Point mutations in a minibinder against a PqqD family protein

The target is an HPr-rel-A system PqqD family protein from Betaproteobacteria: MRAYLRAPGVRFAQLGSAWVAFSPLSGETHLLNTESVALIETLDLQEPRTPEAAAQMLAADSGFSPEEMSELLRDAWSTLLQAGLIRACGSTACQPA

The starting design is a 63-residue minibinder: SEEEEEIRRLIRMAHEFVREWYRENGLEYEPTRVYVGLLPSSPRVRRRFAGFNERVARRSRRQ

A model of the two together, with the target as the first chain:
Amino acid sequence: MRAYLRAPGVRFAQLGSAWVAFSPLSGETHLLNTESVALIETLDLQEPRTPEAAAQMLAADSGFSPEEMSELLRDAWSTLLQAGLIRACGSTACQPA
Amino acid sequence: SEEEEEIRRLIRMAHEFVREWYRENGLEYEPTRVYVGLLPSSPRVRRRFAGFNERVARRSRRQ
């Protein structure tokens, strides 16, 4: 089962209906929607979390069901990973299948 | 279009945010590359995350 960490050092600001995420380490900046920032911020810097656990935590805060949350975030995981805003645990699975 | 103009506005605001970060840290400004990610959020989603987003904004200001 895959697990993810929040990437360190990312700075966030809300820009009206959108958000900016700036990484001083990469020098790159990303415009993000609300749910993507919420996903990043529900992850920990040190303790990996699975998509299922993150969806449950976000559902509790938002009033979506965990199933609705998982669908809402379906594309966010790969996009945020490619952007370097979240990290796969050790670049390998943290928990074997 | 109106969506294109809003995105251009967001990109300008993002550059200003990054420029301010460099200034606050006493660093010589290095322009950032801005990527347009997963946009937009629906109004329903924005409403449901409003309290969470306020907490994120407060944490970011304290950093």
């Amino acid at each position: 089962m895959r697990a993810y960490l929040r990437a360190p050092g990312v700075r966030f600001a809300q820009l009206g209906s959108a958000w900016v995420a700036f990484s001083p380490l990469s020098g790159e900046t990303h415009l993000l929607n609300t749910e993507s920032v919420a996903l990043i911020e529900t992850l920990d810097l040190q303790e990996p979390r699975t998509p299922e656990a993150a969806a449950q935590m976000l559902a509790a805060d938002s009033g979506f069901s965990p199933e609705e949350m998982s669908e809402l975030l379906r594309d966010a995981w790969s996009t945020l990973l490619q952007a370097g805003l979240i990290r796969a645990c050790g670049s390998t699975a943290c928990q074997p299948a | 279009s109106e969506e294109e103009e809003e995105i251009r506005r967001l990109i300008r605001m993002a550059h200003e945010f990054v420029r301010e970060w460099y200034r606050e840290n006493g660093l010589e400004y290095e322009p950032t590359r801005v990527y347009v990610g997963l946009l937009p959020s629906s109004p329903r989603v924005r409403r449901r995350f409003a309290g969470f987003n306020e907490r994120v904004a407060r944490r970011s200001r304290r950093q």

In the starting model, the binder's first helix lies across a target sheet bearing Leu15, Val20 and Phe22. A short binder strand pairs with target Thr29 to Leu31, and the following loop passes target Asn33. The second helix covers a largely helical surface that includes target Thr34, Ala38, Glu41 and Phe64. All structures and binding effects described here are computed, not measured. Each mutant is built on, and compared with, the best design so far, called the current lead.

(1) M13E leaves predicted affinity essentially unchanged, and the starting design remains the current lead. Glutamate rests against target Leu15 as methionine does, so this first-helix position appears to tolerate a charged tip. Elsewhere, binder Arg44 loses its salt bridge to target Glu68.

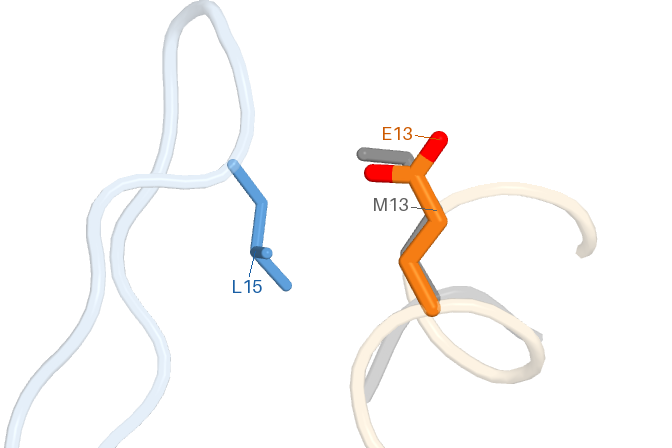
M13E beside target Leu15, with the old side chain in gray, the new one in orange and target residues in blue. These views use one predicted model apiece and draw its polar contacts as dashes; some don't hold up in repeat predictions, and the text doesn't count them.

(2) F52H has no appreciable predicted effect and is set aside. In the second helix, histidine keeps the phenylalanine's contacts with target Ala38 and Glu41 and adds a hydrogen bond to Glu41. The cost of desolvating a more polar ring may offset that bond.

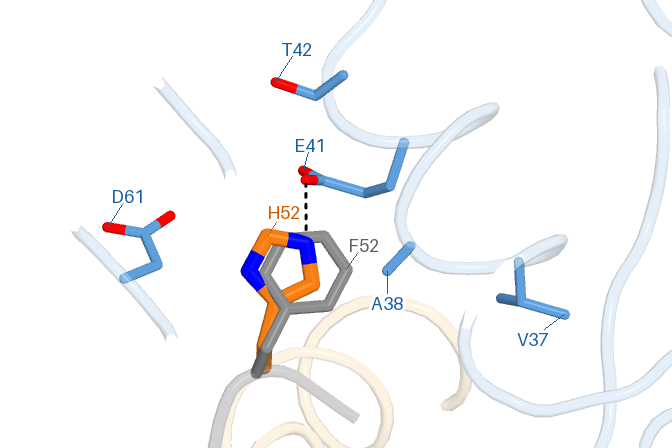
F52H with target Val37, Ala38, Glu41, Thr42 and Asp61.

(3) T32N is predicted to diminish binding and is dropped. Binder Thr32, just before the strand, hydrogen-bonds to target Thr29 and the backbone of Gly27, whereas asparagine merely leans on Gly27. Binder Arg33 also loses its backbone bond to Thr29, suggesting that threonine's short hydroxyl-bearing side chain secures the start of the strand pairing.

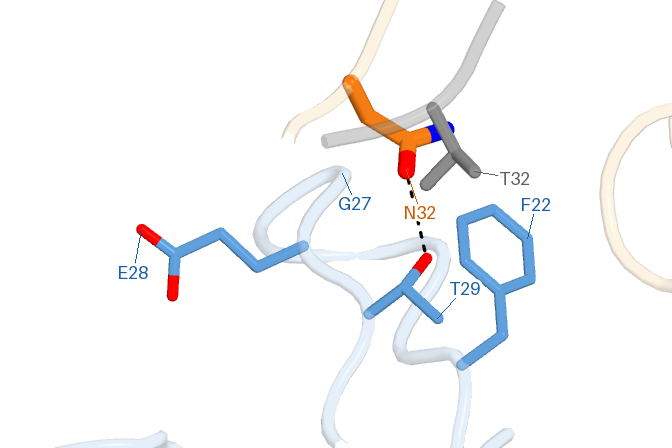
T32N with target Phe22, Gly27, Glu28 and Thr29.

(4) With R44K, predicted affinity holds steady and the current lead stands. Lysine, early in the second helix, keeps the arginine's contact with target Phe64 but not its salt bridge to Glu68. That ion pair therefore seems to contribute little.

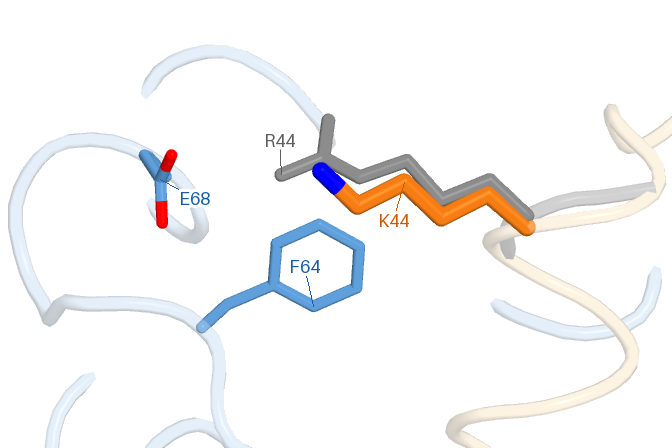
R44K with target Phe64 and Glu68.

(5) L38F is neutral in its predicted effect and is not retained. Binder Leu38, in the loop, touches target Ala76 and Thr79 and bonds to Asn33 through its backbone. Phenylalanine reaches further, adding target Leu32, Ser36 and Leu80, but those bonds disappear, as does the one from binder Gly37 to target Leu31. Broader packing and new bonds from neighbouring residues may simply balance these losses.

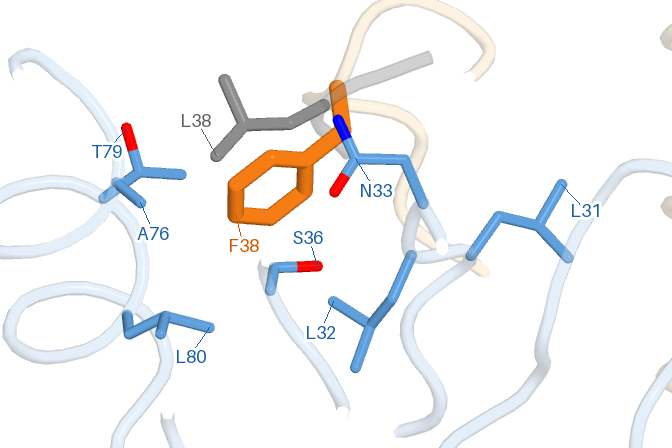
L38F with target Leu31, Leu32, Asn33, Ser36, Ala76, Thr79 and Leu80.

(6) M13E+F49L is predicted to boost binding and becomes the current lead. Glu13 again touches target Leu15, and since M13E alone is neutral, F49L is the likely cause. In the second helix, leucine keeps target Thr34, Glu35 and Ala38 while giving up Ser62, Phe64 and Met69. The smaller side chain may let the helix sit better: binder Val45 now reaches target Thr34, Val56 reaches Val37, and Arg55 forms a salt bridge with Glu41.

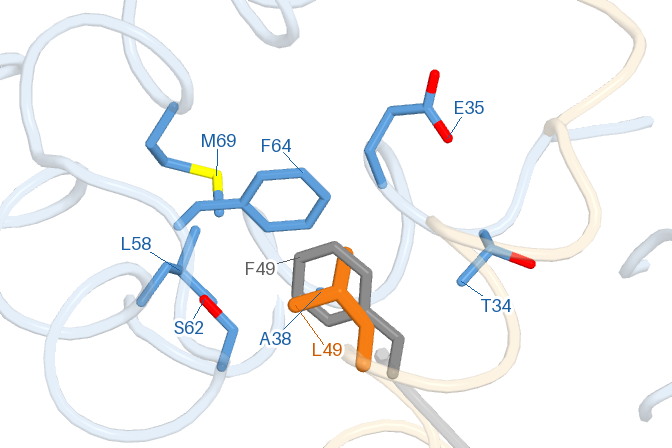
F49L with target Thr34, Glu35, Ala38, Leu58, Ser62, Phe64 and Met69.

(7) V36M brings neither a predicted gain nor a loss and is left out. Valine in the binder strand only grazes target Leu31, while methionine lies firmly against it. However, binder Leu10 loses Leu31, and Gly37 loses its backbone bond to the same residue, so one contact seems to replace others.

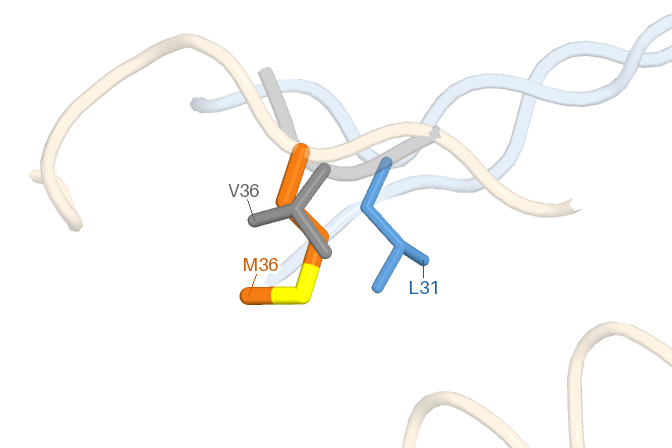
V36M beside target Leu31.

(8) For W21Y+F52Q the predicted effect is negative, and neither mutation is kept. In the first helix, tyrosine preserves the tryptophan's contacts with target Arg11, Phe22 and Pro24. Binder Phe52 touches target Ala38, Thr42, Leu58 and Asp61 in the current lead, but glutamine retains only Asp61. Lost nonpolar packing is a plausible cause, although the mutations are not tested separately.

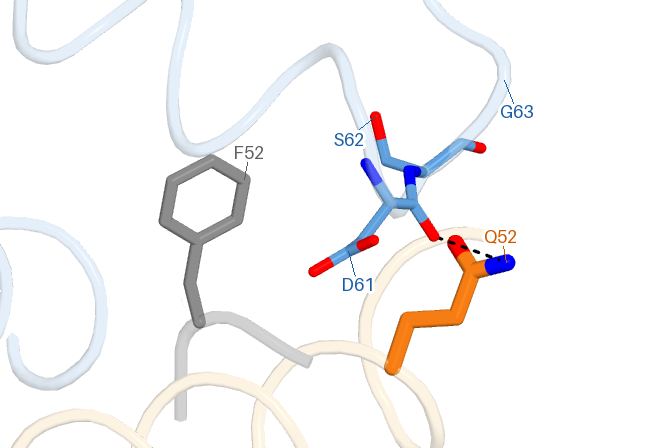
F52Q with target Asp61, Ser62 and Gly63, the old binder being superimposed on the new pose.

(9) E6H makes no real difference to predicted binding and is not adopted. Glutamate near the start of the first helix just brushes target Ser17, and histidine finds no lasting partner. The position appears peripheral to the interface.

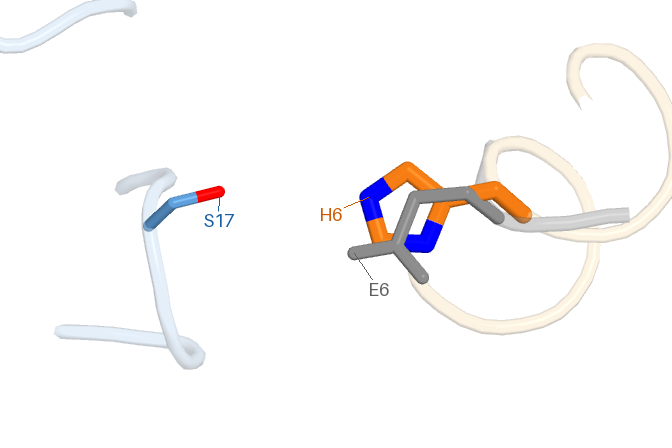
E6H beside target Ser17.

(10) Predicted affinity increases with F52V, which joins the current lead. Valine keeps target Ala38 and Leu58 and trades Thr42 and Asp61 for Glu41. Binder Asn53 now meets target Val37, and Arg55 forms a salt bridge with Asp61. A compact nonpolar group probably suits this spot because it covers Ala38 and Leu58, as glutamine does not, without the bulk of a phenylalanine or histidine ring.

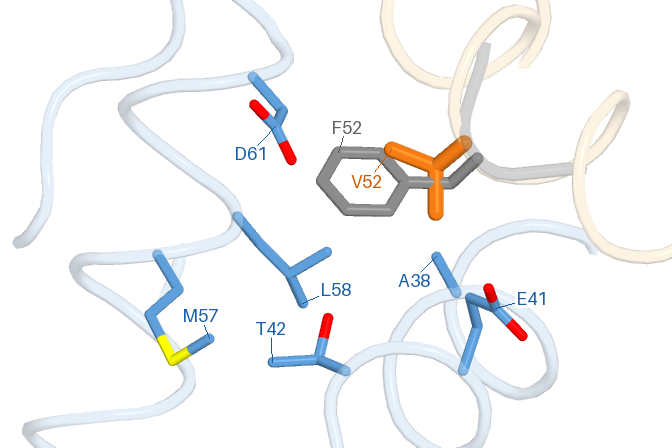
F52V with target Ala38, Glu41, Thr42, Met57, Leu58 and Asp61.

(11) V56A gives a predicted gain and is carried forward. One helical turn beyond position 52, valine touches target Phe12, Trp19, Val37 and Glu41, while alanine touches only Glu41. Binder Asn53, however, gains packing and a hydrogen bond at target Ala38, and Arg59 reaches target Arg6. Alanine favors helices, and its small size may allow its neighbours a closer fit.

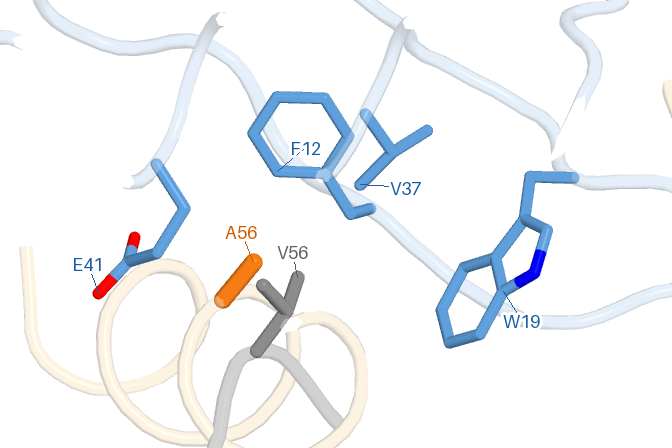
V56A with target Phe12, Trp19, Val37 and Glu41.

(12) Predicted affinity decreases with R46L, so the second helix keeps its arginine. Both side chains touch target Ser17, and the local contacts do not explain the result. Further away, binder Arg59 loses packing against target Glu41, and Gln63 detaches from target Gly9.

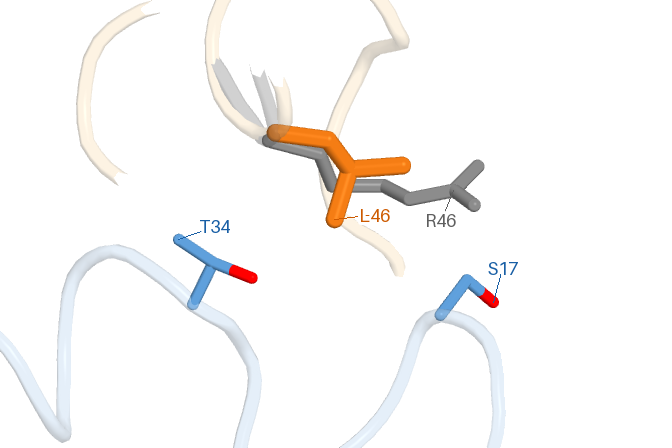
R46L with target Ser17 and Thr34.

(13) P40R leaves predicted binding about where it is, and the current lead is unchanged. The loop proline lies at the fringe of target Asn33 and Glu35. Arginine bonds to Asn33 through its backbone, but binder Leu38 loses a similar bond, which suggests an even exchange.

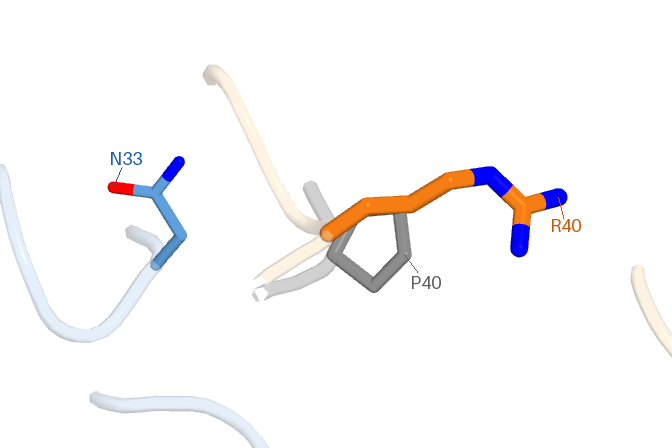
P40R beside target Asn33.

(14) L38N+R59Y produces a predicted loss and is discarded. Asparagine in the loop keeps a backbone bond to target Asn33 but abandons the leucine's packing with Asp75, Ala76 and Thr79. Late in the second helix, tyrosine removes a like-charge approach to target Arg6, but also the salt bridge to Glu41. Either mutation, or both, could be responsible.

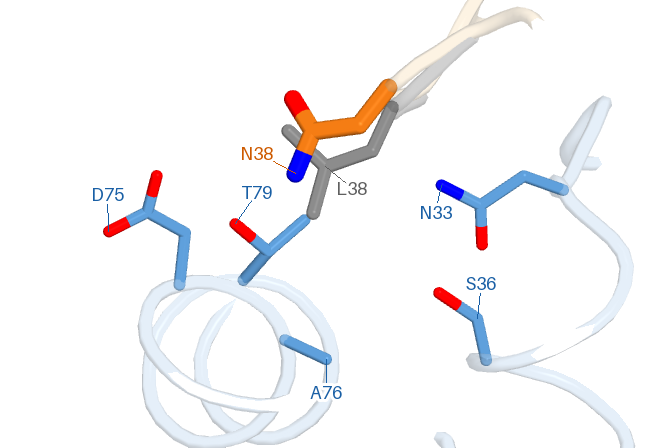
L38N with target Asn33, Ser36, Asp75, Ala76 and Thr79.

(15) L49P is predicted to diminish binding sharply, and leucine stays. In the current lead, binder Leu49 nestles among target Thr34, Glu35, Ala38 and Ser62, whereas proline makes no stable target contact. Lacking an amide hydrogen, proline probably distorts the second helix. The disturbance extends to binder Gly37, which loses its bond to target Leu31.

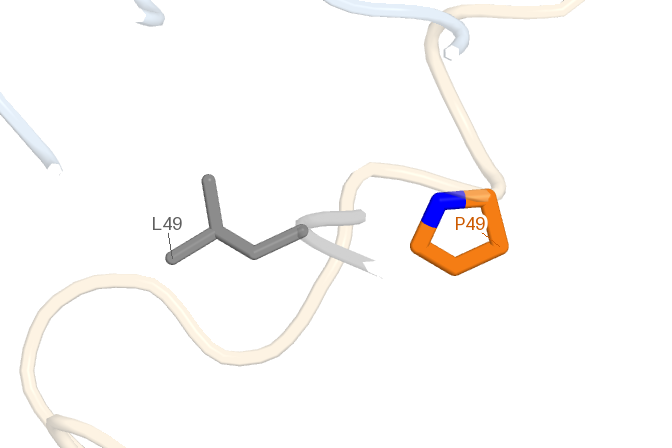
L49P, with the old binder superimposed on the new pose and no target residue near enough to draw.

(16) F17L+R55K causes a large predicted loss and is not kept. Binder Phe17, in the first helix, spreads over target Arg11, Ala13 and Val20, while leucine only skims the sheet. Lysine at 55 stays against target Glu41 but lacks the arginine's salt bridges to Glu41 and Asp61. Both mutations remove contacts, and their shares cannot be separated.

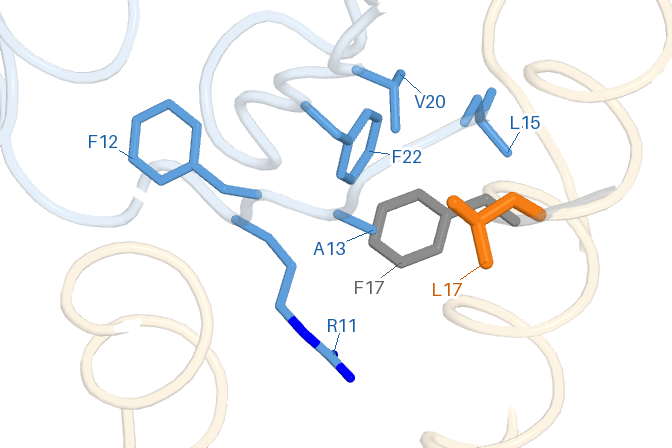
F17L with target Arg11, Phe12, Ala13, Leu15, Val20 and Phe22.

The best design overall carries M13E+F49L+F52V+V56A. Its modelled interface is confident, and its predicted binding is far better than that of the starting design.

Its sequence is: SEEEEEIRRLIREAHEFVREWYRENGLEYEPTRVYVGLLPSSPRVRRRLAGVNERAARRSRRQ

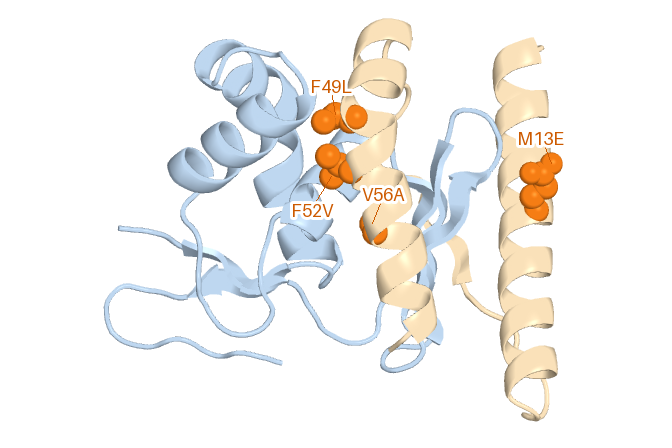
The final complex, with the target in pale blue, the binder in pale orange and side chains that differ from the start as orange spheres.

Against this target, the predictions favor a second helix with modest nonpolar side chains facing the surface around target Ala38: leucine at binder position 49, valine at 52 and alanine at 56. Greater bulk at these positions fares less well, even where it touches more of the target. The predictions also favor Thr32 at the entry to the strand pairing with target Thr29 to Leu31 and, for less evident reasons, Arg46.

Paired mutations give more tentative support to an aromatic ring at binder position 17 over target Ala13 and Val20, a hydrophobic residue at 38 against target Ala76 and Thr79, and arginines at 55 and 59 beside the acidic patch of target Glu41 and Asp61. Binder positions 6, 13, 36, 40 and 44 tolerate the substitutions tried. The changes to avoid are proline at 49, asparagine at 32, leucine at 46 and, probably, flexible polar side chains at 38 and 52.